The starting design was a nanobody that sat against a DUF6916 domain-containing protein from Mesorhizobium, with CDR2 along a strand and CDR1 and CDR3 against neighbouring loops. All structures were generated by modelling, and every effect on binding was predicted from them rather than measured. Residues are numbered sequentially along each chain, without an antibody scheme.

Target sequence: MASVSDFEQGQTFTIEAGGRQIPLELSAVKPIAASPRPGGGFSLLFKGPRDIALPQATYLFTGESGSHEIFIVPVAADATGRLYEAVFN

Starting nanobody: EVQLQESGGGLVQAGGSLRLSCAASGRTSSIFIVGWFRQAPGKEREFVAEIFLDNGYTYYADSVKGRFTISRDNAKNTVYLQMNSLKPEDTAVYYCAAFTTDRIGDYYWGQGTQVTVSS

The two are predicted to dock like this:
């Protein structure tokens, strides 16, 4: 089970989708108030390339210290990239 | 397969308004984002606006924020771009684009519709 301690802002993960290796940067880790999750709930904000849009789905995130299956939802975009949120609550 | 057809382009005076439509057909249930792009003569195609069909979230390029509004009518499989306070710099061919769950990393594109804003 994933813990907030498994994640640190600035980490880069890779996912494979559509035959492509897509880098996502963990840009924020935020606590969730009043969560029923043991140890507290949290959310992750990932930033990916501007030119590739990922659908809402579970992806295998591979980082330097291991892999996680993470469900993400596209939530925003800006000139530098696209933002996806994962919620662990 | 998804097909996209733009309409609503034309000639308009600066300060005027136009509403573009993007009608989707084919496997429309696979579409999760519809966006608008534009390309002026001699320039690269640039992002204008997009809408996430799952949650309704919208995003706009800074150059059009406050003037353009993207919206959708799910019953008609149609996305709209309301363009207000048009400027000569908005002159371009406007393209509708769709991201689909079955074609990650590739867009489906419409044929484009010309918008010309005269001074």
């Amino acid at each position: 089970m994933a813990s907030v301690s498994d994640f640190e802002q600035g980490q880069t993960f890779t996912i494979e989708a559509g035959g492509r290796q897509i880098p996502l940067e963990l840009s924020a880790v935020k606590p969730i108030a009043a969560s029923p999750r043991p140890g507290g709930g949290f959310s992750l904000l990932f930033k990916g390339p501007r030119d590739i849009a990922l659908p809402q789905a579970t992806y295998l995130f591979t980082g330097e210290s291991g892999s996680h299956e993470i469900f993400i939802v596209p939530v925003a975009a800006d000139a530098t990239g696209r933002l996806y949120e994962a919620v662990f609550n | 397969e998804v097909q996209l057809q733009e309409s609503g382009g034309g000639l308009v005076q600066a300060g005027g308004s136009l509403r573009l439509s993007c009608a989707a057909s084919g496997r429309t249930s696979s579409i999760f984002i519809v966006g608008w792009f534009r390309q002026a003569p001699g320039k690269e195609r640039e992002f204008v606006a997009e809408i996430f069909l799952d949650n309704g979230y919208t995003y706009y390029a800074d150059s059009v924020k406050g003037r353009f509004t993207i919206s959708r009518d799910n019953a008609k499989n149609t996305v709209y771009l309301q363009m207000n306070s048009l400027k000569p710099e908005d002159t371009a061919v406007y393209y509708c684009a769709a991201f689909t769950t079955d074609r990650i990393g590739d867009y489906y594109w419409g044929q484009g519709t010309q918008v010309t804003v005269s001074s």

The binder's Phe32, Phe99, Thr101 and Ile104 gathered around the target's Ala53–Pro55 loop segment. Its Phe52, Asn55, Tyr57 and Tyr59 followed the target from Pro74 to Ala79, and its Glu50 formed a salt bridge with target Arg82.

The first step combined Phe32→Asn in CDR1 with Tyr59→Trp in CDR2. Phe32 had rested on target Ala53, Leu54 and Pro55, while Tyr59 had covered target Ala77 and Asp78 and hydrogen-bonded to the Ala79 backbone. The pair was flagged as probably far looser than the running best. No reliable pose emerged, although losing both a nonpolar ring and a hydrogen-bonding hydroxyl was a plausible cause.

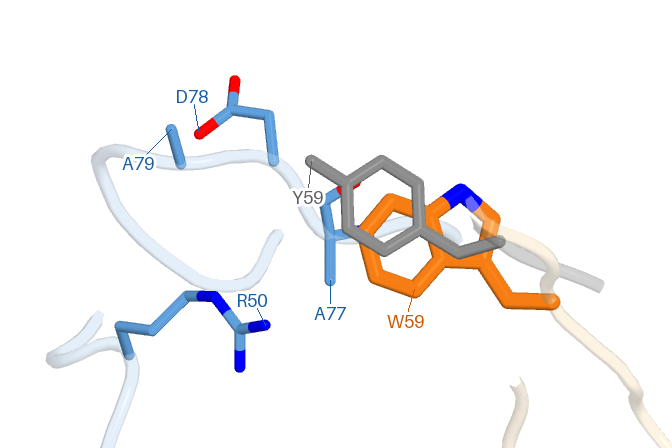
Tyr59→Trp near target Arg50 and Ala77–Ala79, with the old side chain gray, the new one orange and target residues blue. Here and below, any dashes link polar atoms that lie close in one sampled model; the discussion ignores those that don't recur across predictions.

Phe32→Gly and Phe99→Trp next altered the rings that met target Ala53, in CDR1 and CDR3 respectively. The variant was predicted to engage the target far less strongly than the running best did. Its placement was uncertain, and the cost of deleting one ring could not be separated from that of enlarging the other.

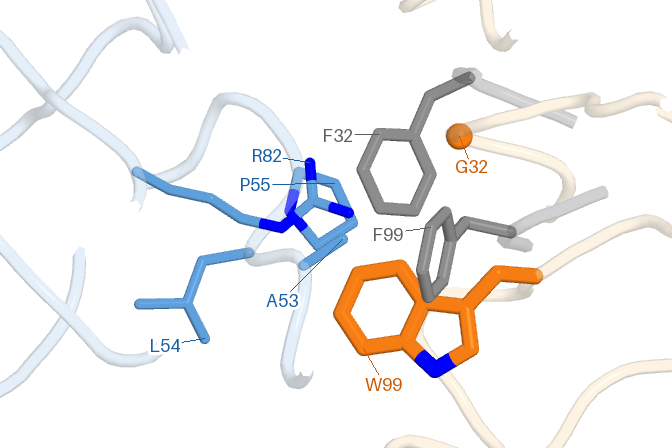
Phe32→Gly and Phe99→Trp near target Ala53, Leu54, Pro55 and Arg82.

Tyr57→Phe was then paired with Ile104→Met. Tyr57 had lain over target Val75 and Ala76, and Ile104 against target Ala17, Gly18 and Pro55. Predicted affinity declined. With no dependable pose, it remained unclear whether the missing hydroxyl or the more flexible methionine was responsible.

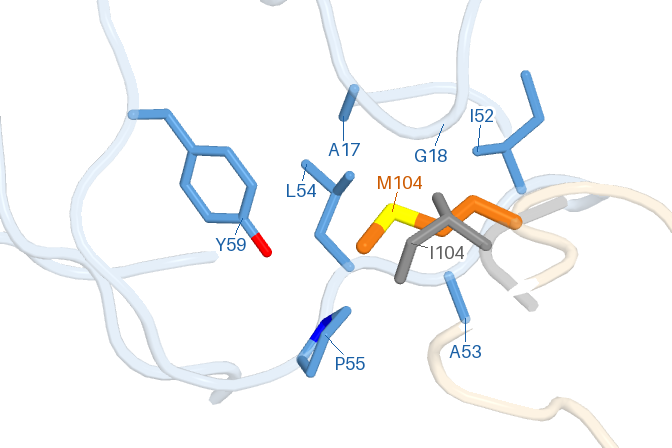
Ile104→Met near target Ala17, Gly18 and Ile52–Pro55.

Ile33→Leu changed a CDR1 residue that only grazed target Ala53 and Arg82. It was flagged as probably tighter than the running best, and was carried forward. Leucine grazed the same residues, so the contacts did not explain the gain; its different branching may have helped the loop settle.

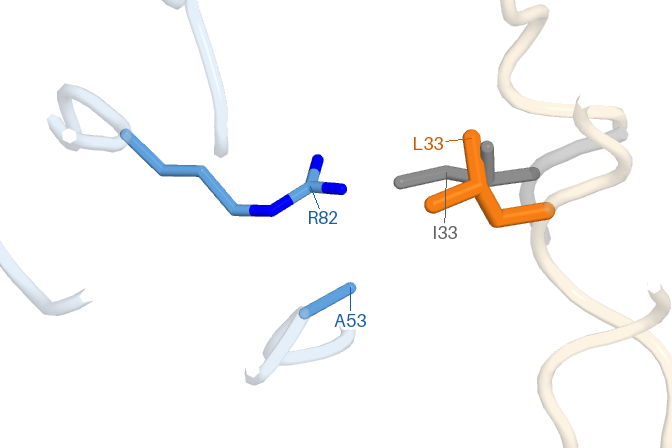
Ile33→Leu beside target Ala53 and Arg82.

The following step reversed that replacement with Leu33→Ile, still at the fringe of the interface, and added Tyr57→Phe over target Val75. This variant engaged the target less strongly than the running best in the prediction. Both positions kept their contacts, but the binder's Ile104 left target Gly18. Giving up the leucine could have accounted for the decline, leaving the phenylalanine's share unknown.

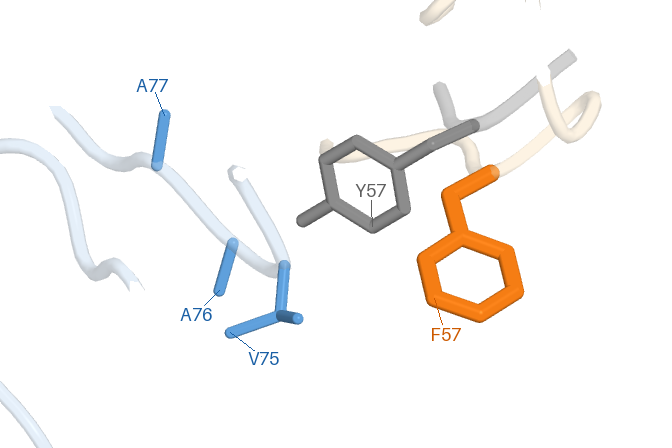
Tyr57→Phe near target Val75, Ala76 and Ala77.

Glu50→Ile and Phe52→Trp came together in CDR2, where Glu50 had formed salt bridges with target Arg50 and Arg82 and Phe52 had leaned on target Pro74. Computed affinity fell sharply, and no pose could be trusted. Isoleucine could not offer the arginines a counter-charge, and tryptophan may have crowded the strand.

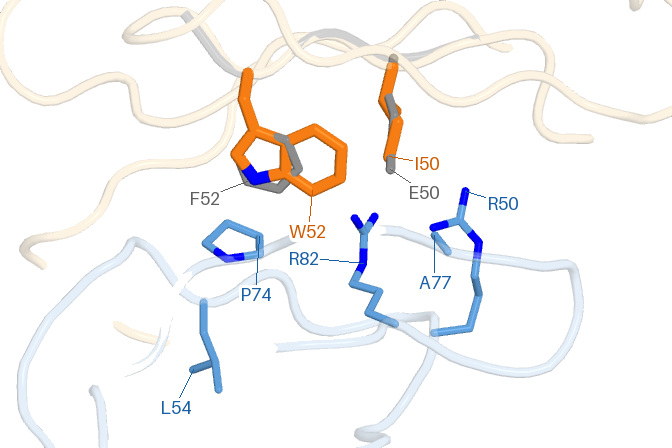
Glu50→Ile and Phe52→Trp, laid onto the earlier design's pose, near target Arg50, Pro74 and Arg82.

Phe52→Ser, at the same contact with target Pro74, was combined with Asp54→Tyr, at a CDR2 position with no persistent target partner. The pair was flagged as probably far tighter and became the running best. Ser52 made no lasting contact, but Tyr54 lay against target Pro55, Gln56 and Pro74 and hydrogen-bonded to the Gln56 backbone. Aromatic rings pack well on proline, and this one seemed well placed to span loop and strand. Serine may have made room for it, although neither replacement was tested alone.

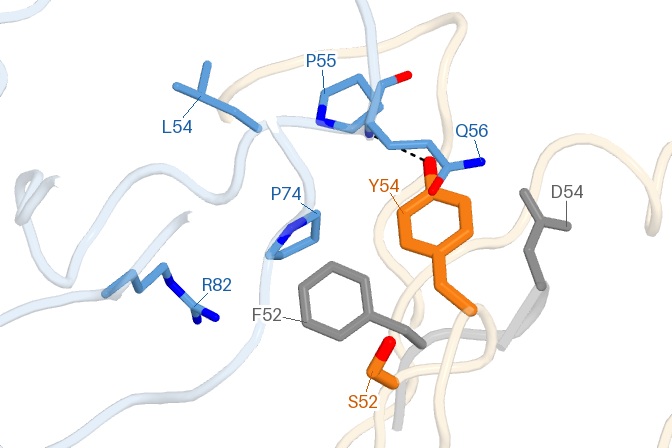
Phe52→Ser and Asp54→Tyr near target Pro55, Gln56 and Pro74.

Tyr59→Ile replaced a residue that now touched target Arg50 as well as Ala77 and Asp78, and still bonded to the Ala79 backbone. The variant was predicted to engage less strongly than the running best. Isoleucine retained Ala77 and Asp78 but lost Arg50 and the hydrogen bond, while the binder's Phe99 picked up target Ile52. Tyrosine's reach and polar tip probably mattered more than hydrophobicity alone.

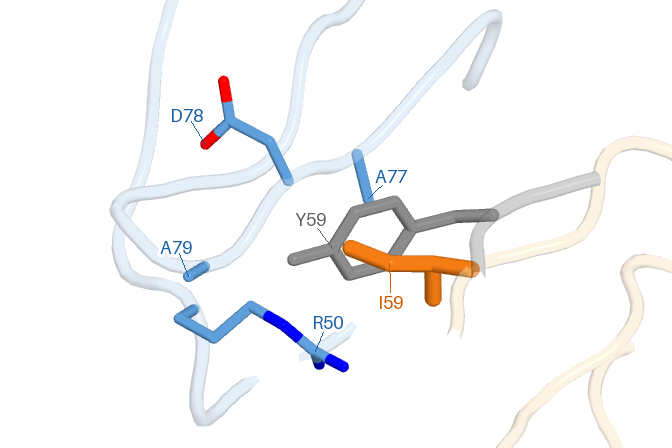
Tyr59→Ile near target Arg50, Ala77, Asp78 and Ala79.

Tyr54→His and Asn55→Asp changed neighbours that had hydrogen-bonded to the target backbone at Gln56 and Pro74, respectively. Modelled affinity declined. Histidine preserved the tyrosine's contacts, whereas Asp55 lost its bond and only brushed target Pro74 and Val75; the binder's Tyr57 gained contact with target Ala77 and a bond to Arg82. Aspartate was the likelier culprit, since it cannot donate a hydrogen bond to a backbone carbonyl as asparagine can, but the smaller ring may also have contributed.

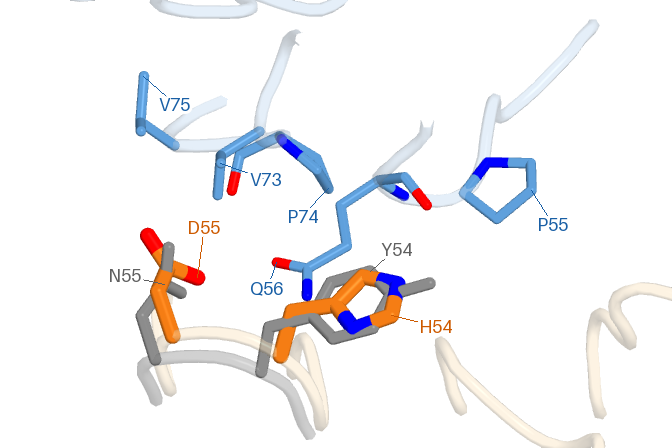
Tyr54→His and Asn55→Asp near target Pro55, Gln56, Pro74 and Val75.

Phe32→Val shrank the side chain covering target Ala53, Leu54 and Pro55. It was flagged as probably looser than the running best. Valine reached only Pro55, and new contacts from the binder's Tyr59 to target Ala79 and from its Phe99 to target Ile52 did not compensate. This single replacement suggested that the loop called for a broad nonpolar surface.

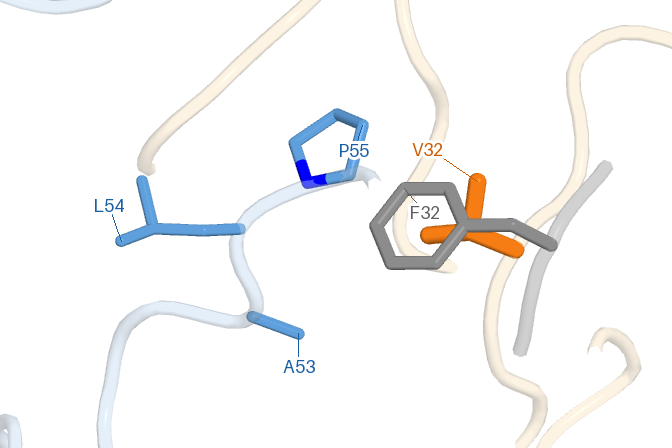
Phe32→Val beside target Ala53, Leu54 and Pro55.

Tyr57→Gln and Tyr59→Val removed the rings lying along target Pro74–Ala76 and Ala77–Ala79, respectively. Predicted engagement was far weaker than that of the running best. Gln57 touched only target Ala76, Val59 kept only Ala77 and Asp78, and the binder's Asn55 lost its bond to the Pro74 backbone. The tyrosines may therefore have both covered the strand and held CDR2 in register with it.

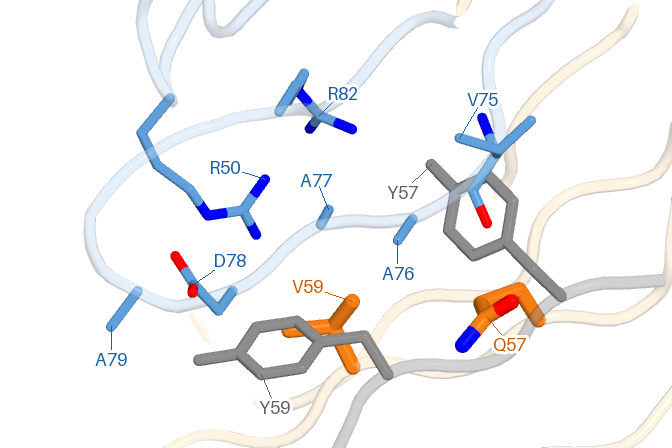
Tyr57→Gln and Tyr59→Val near target Arg50, Val75–Ala79 and Arg82.

The same tyrosines along the strand were then changed by Tyr57→Phe and Tyr59→Glu. Expected affinity declined. Phe57 held only target Val75, and Glu59 only target Ala77, forming no salt bridge with the nearby target Arg50. Reduced coverage and the lost backbone bond were likely causes, perhaps with repulsion from target Asp78.

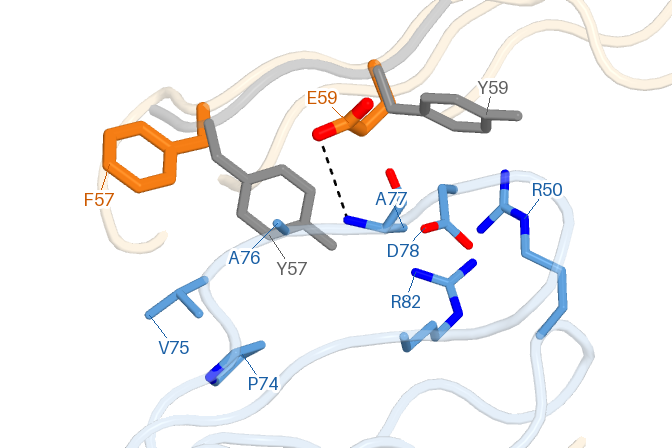
Tyr57→Phe and Tyr59→Glu near target Arg50, Pro74–Asp78 and Arg82.

Tyr54→Gly removed the ring spanning target Pro55, Gln56 and Pro74, while Phe99→Gln replaced the one on target Ala53. The pair was flagged as probably indistinguishable from the running best, which was retained. Gly54 had no stable contact and Gln99 only skimmed Ala53, so the contacts did not explain the tie. Either the tyrosine was dispensable or the glutamine offset its loss.

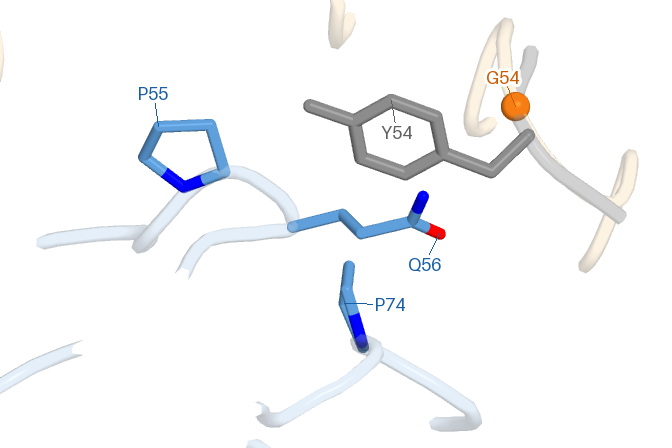
Tyr54→Gly near target Pro55, Gln56 and Pro74.

Tyr54→Gly was next combined with Phe32→Val, changing both rings that flanked target Pro55. The variant was predicted to engage far less strongly than the running best. Val32 kept only Pro55 and Gly54 held nothing, although the binder's Tyr57 bonded to target Arg82 and its Phe99 reached target Ile52. The drop exceeded that for Phe32→Val alone, suggesting that Tyr54 did contribute, at least when Phe32 was absent.

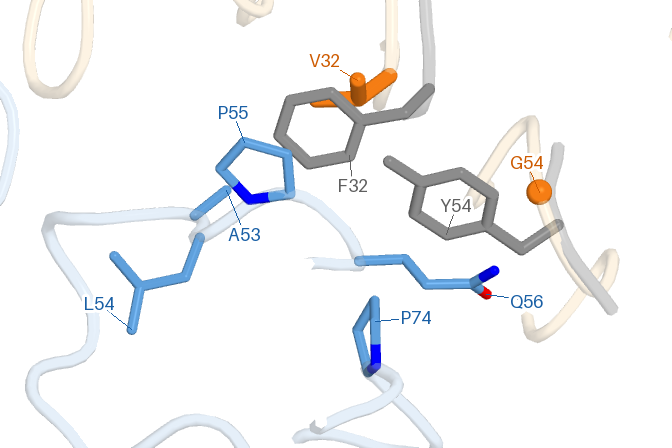
Phe32→Val and Tyr54→Gly near target Ala53–Gln56 and Pro74.

Phe99→Gln was then paired with Thr101→Glu, at CDR3 positions that had rested on target Ala53 and Pro55, respectively. Predicted affinity improved, and both replacements entered the running best. Gln99 made only glancing contact with Ala53, Glu101 stayed on Pro55 without a salt bridge, and the binder's Ile104 gained target Ile52. Removing the bulky ring may have let CDR3 settle closer. A benefit from glutamine would also fit the earlier tie, but its effect was never isolated.

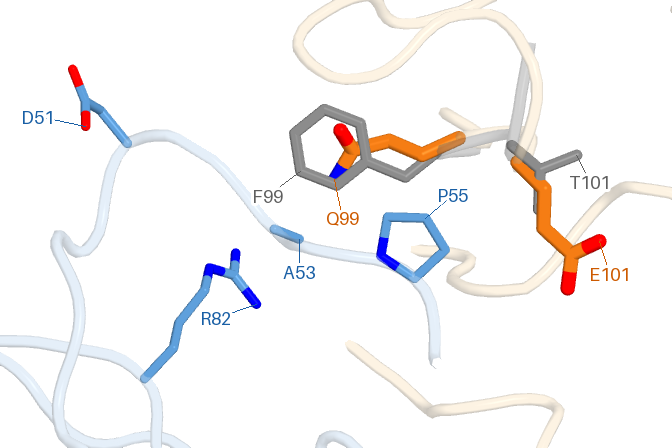
Phe99→Gln and Thr101→Glu near target Asp51, Ala53, Pro55 and Arg82.

Tyr54→Ile and Tyr57→Phe altered the CDR2 residues that converged on target Pro74, one from Pro55 and Gln56 and the other from Val75 and Ala76. They were flagged as probably far looser than the running best. Ile54 touched only Gln56, without the hydrogen bond, and Phe57 only Val75. The binder's Ile104 lost target Ile52, while its Asp106 gained a salt bridge with target Arg20. That bridge apparently could not make up for the packing lost around the prolines.

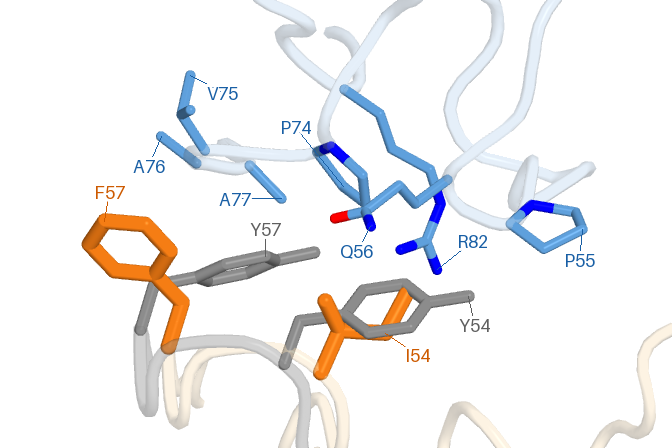
Tyr54→Ile and Tyr57→Phe near target Pro55, Gln56 and Pro74–Ala77.

Glu101→Gly and Gly105→Phe redistributed bulk in CDR3, where Glu101 had lain on target Pro55 and Gly105 had scarcely met target Ile52. Modelled engagement was weaker than that of the running best. Phe105 spread over target Ala17, Gly18, Arg20, Ile22 and Ile52, and the binder's Tyr57 bonded to target Arg82. However, Gly101 only grazed Pro55, and the binder's Ile104 lost Ile52. The new ring may have displaced its neighbour, or moving the glycine may have disturbed the loop's shape.

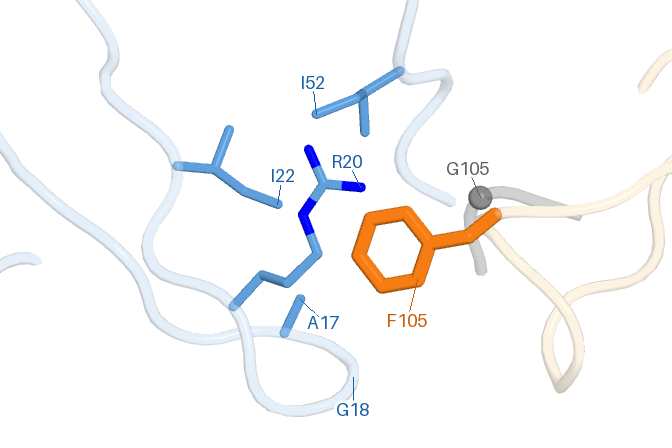
Gly105→Phe near target Ala17, Gly18, Arg20, Ile22 and Ile52.

The best design overall carried Ile33→Leu, Phe52→Ser, Asp54→Tyr, Phe99→Gln and Thr101→Glu. Its interface was modelled with confidence, and it was predicted to bind far more strongly than the starting design.

Final nanobody: EVQLQESGGGLVQAGGSLRLSCAASGRTSSIFLVGWFRQAPGKEREFVAEISLYNGYTYYADSVKGRFTISRDNAKNTVYLQMNSLKPEDTAVYYCAAQTEDRIGDYYWGQGTQVTVSS

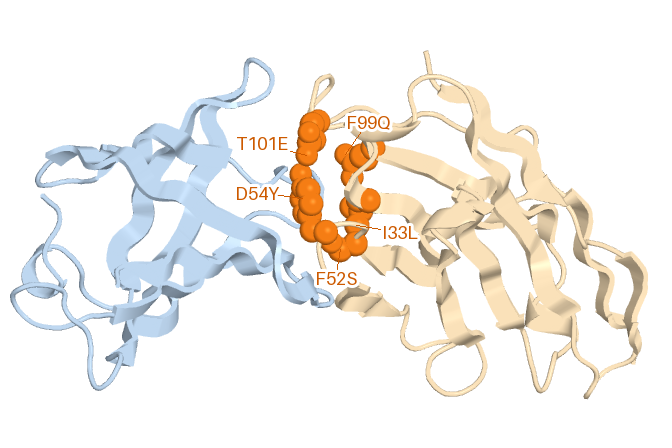
The final complex, with the target pale blue, the binder pale orange and the side chains that differ from the start as orange spheres.

The predictions favored a binder that covered both the target's Ile52–Gln56 loop and its Pro74–Ala79 stretch. On the loop, this meant a broad nonpolar ring at binder position 32, supported by Glu101 and the aliphatic Ile104. Between loop and strand, it meant Tyr54 against the target's prolines and bonded to its Gln56 backbone, with a small residue at binder position 52. Along the strand, the favored arrangement was a hydrogen-bond donor at binder position 55, tyrosines at 57 and 59, and an acid at 50 facing target Arg50 and Arg82. Leucine was preferred at binder position 33, and glutamine, less certainly, at 99.

Shrinking the binder's Phe32 and exchanging its Tyr59 for isoleucine were the clearest changes to avoid, since each lowered predicted affinity on its own. Phenylalanine at binder position 57, aspartate at 55, isoleucine at 50 and phenylalanine at 105 appeared only in disfavored combinations. Overall, the predictions favored well-placed rings and hydrogen bonds to the target's backbone, and added bulk or fresh contacts alone did not ensure a gain.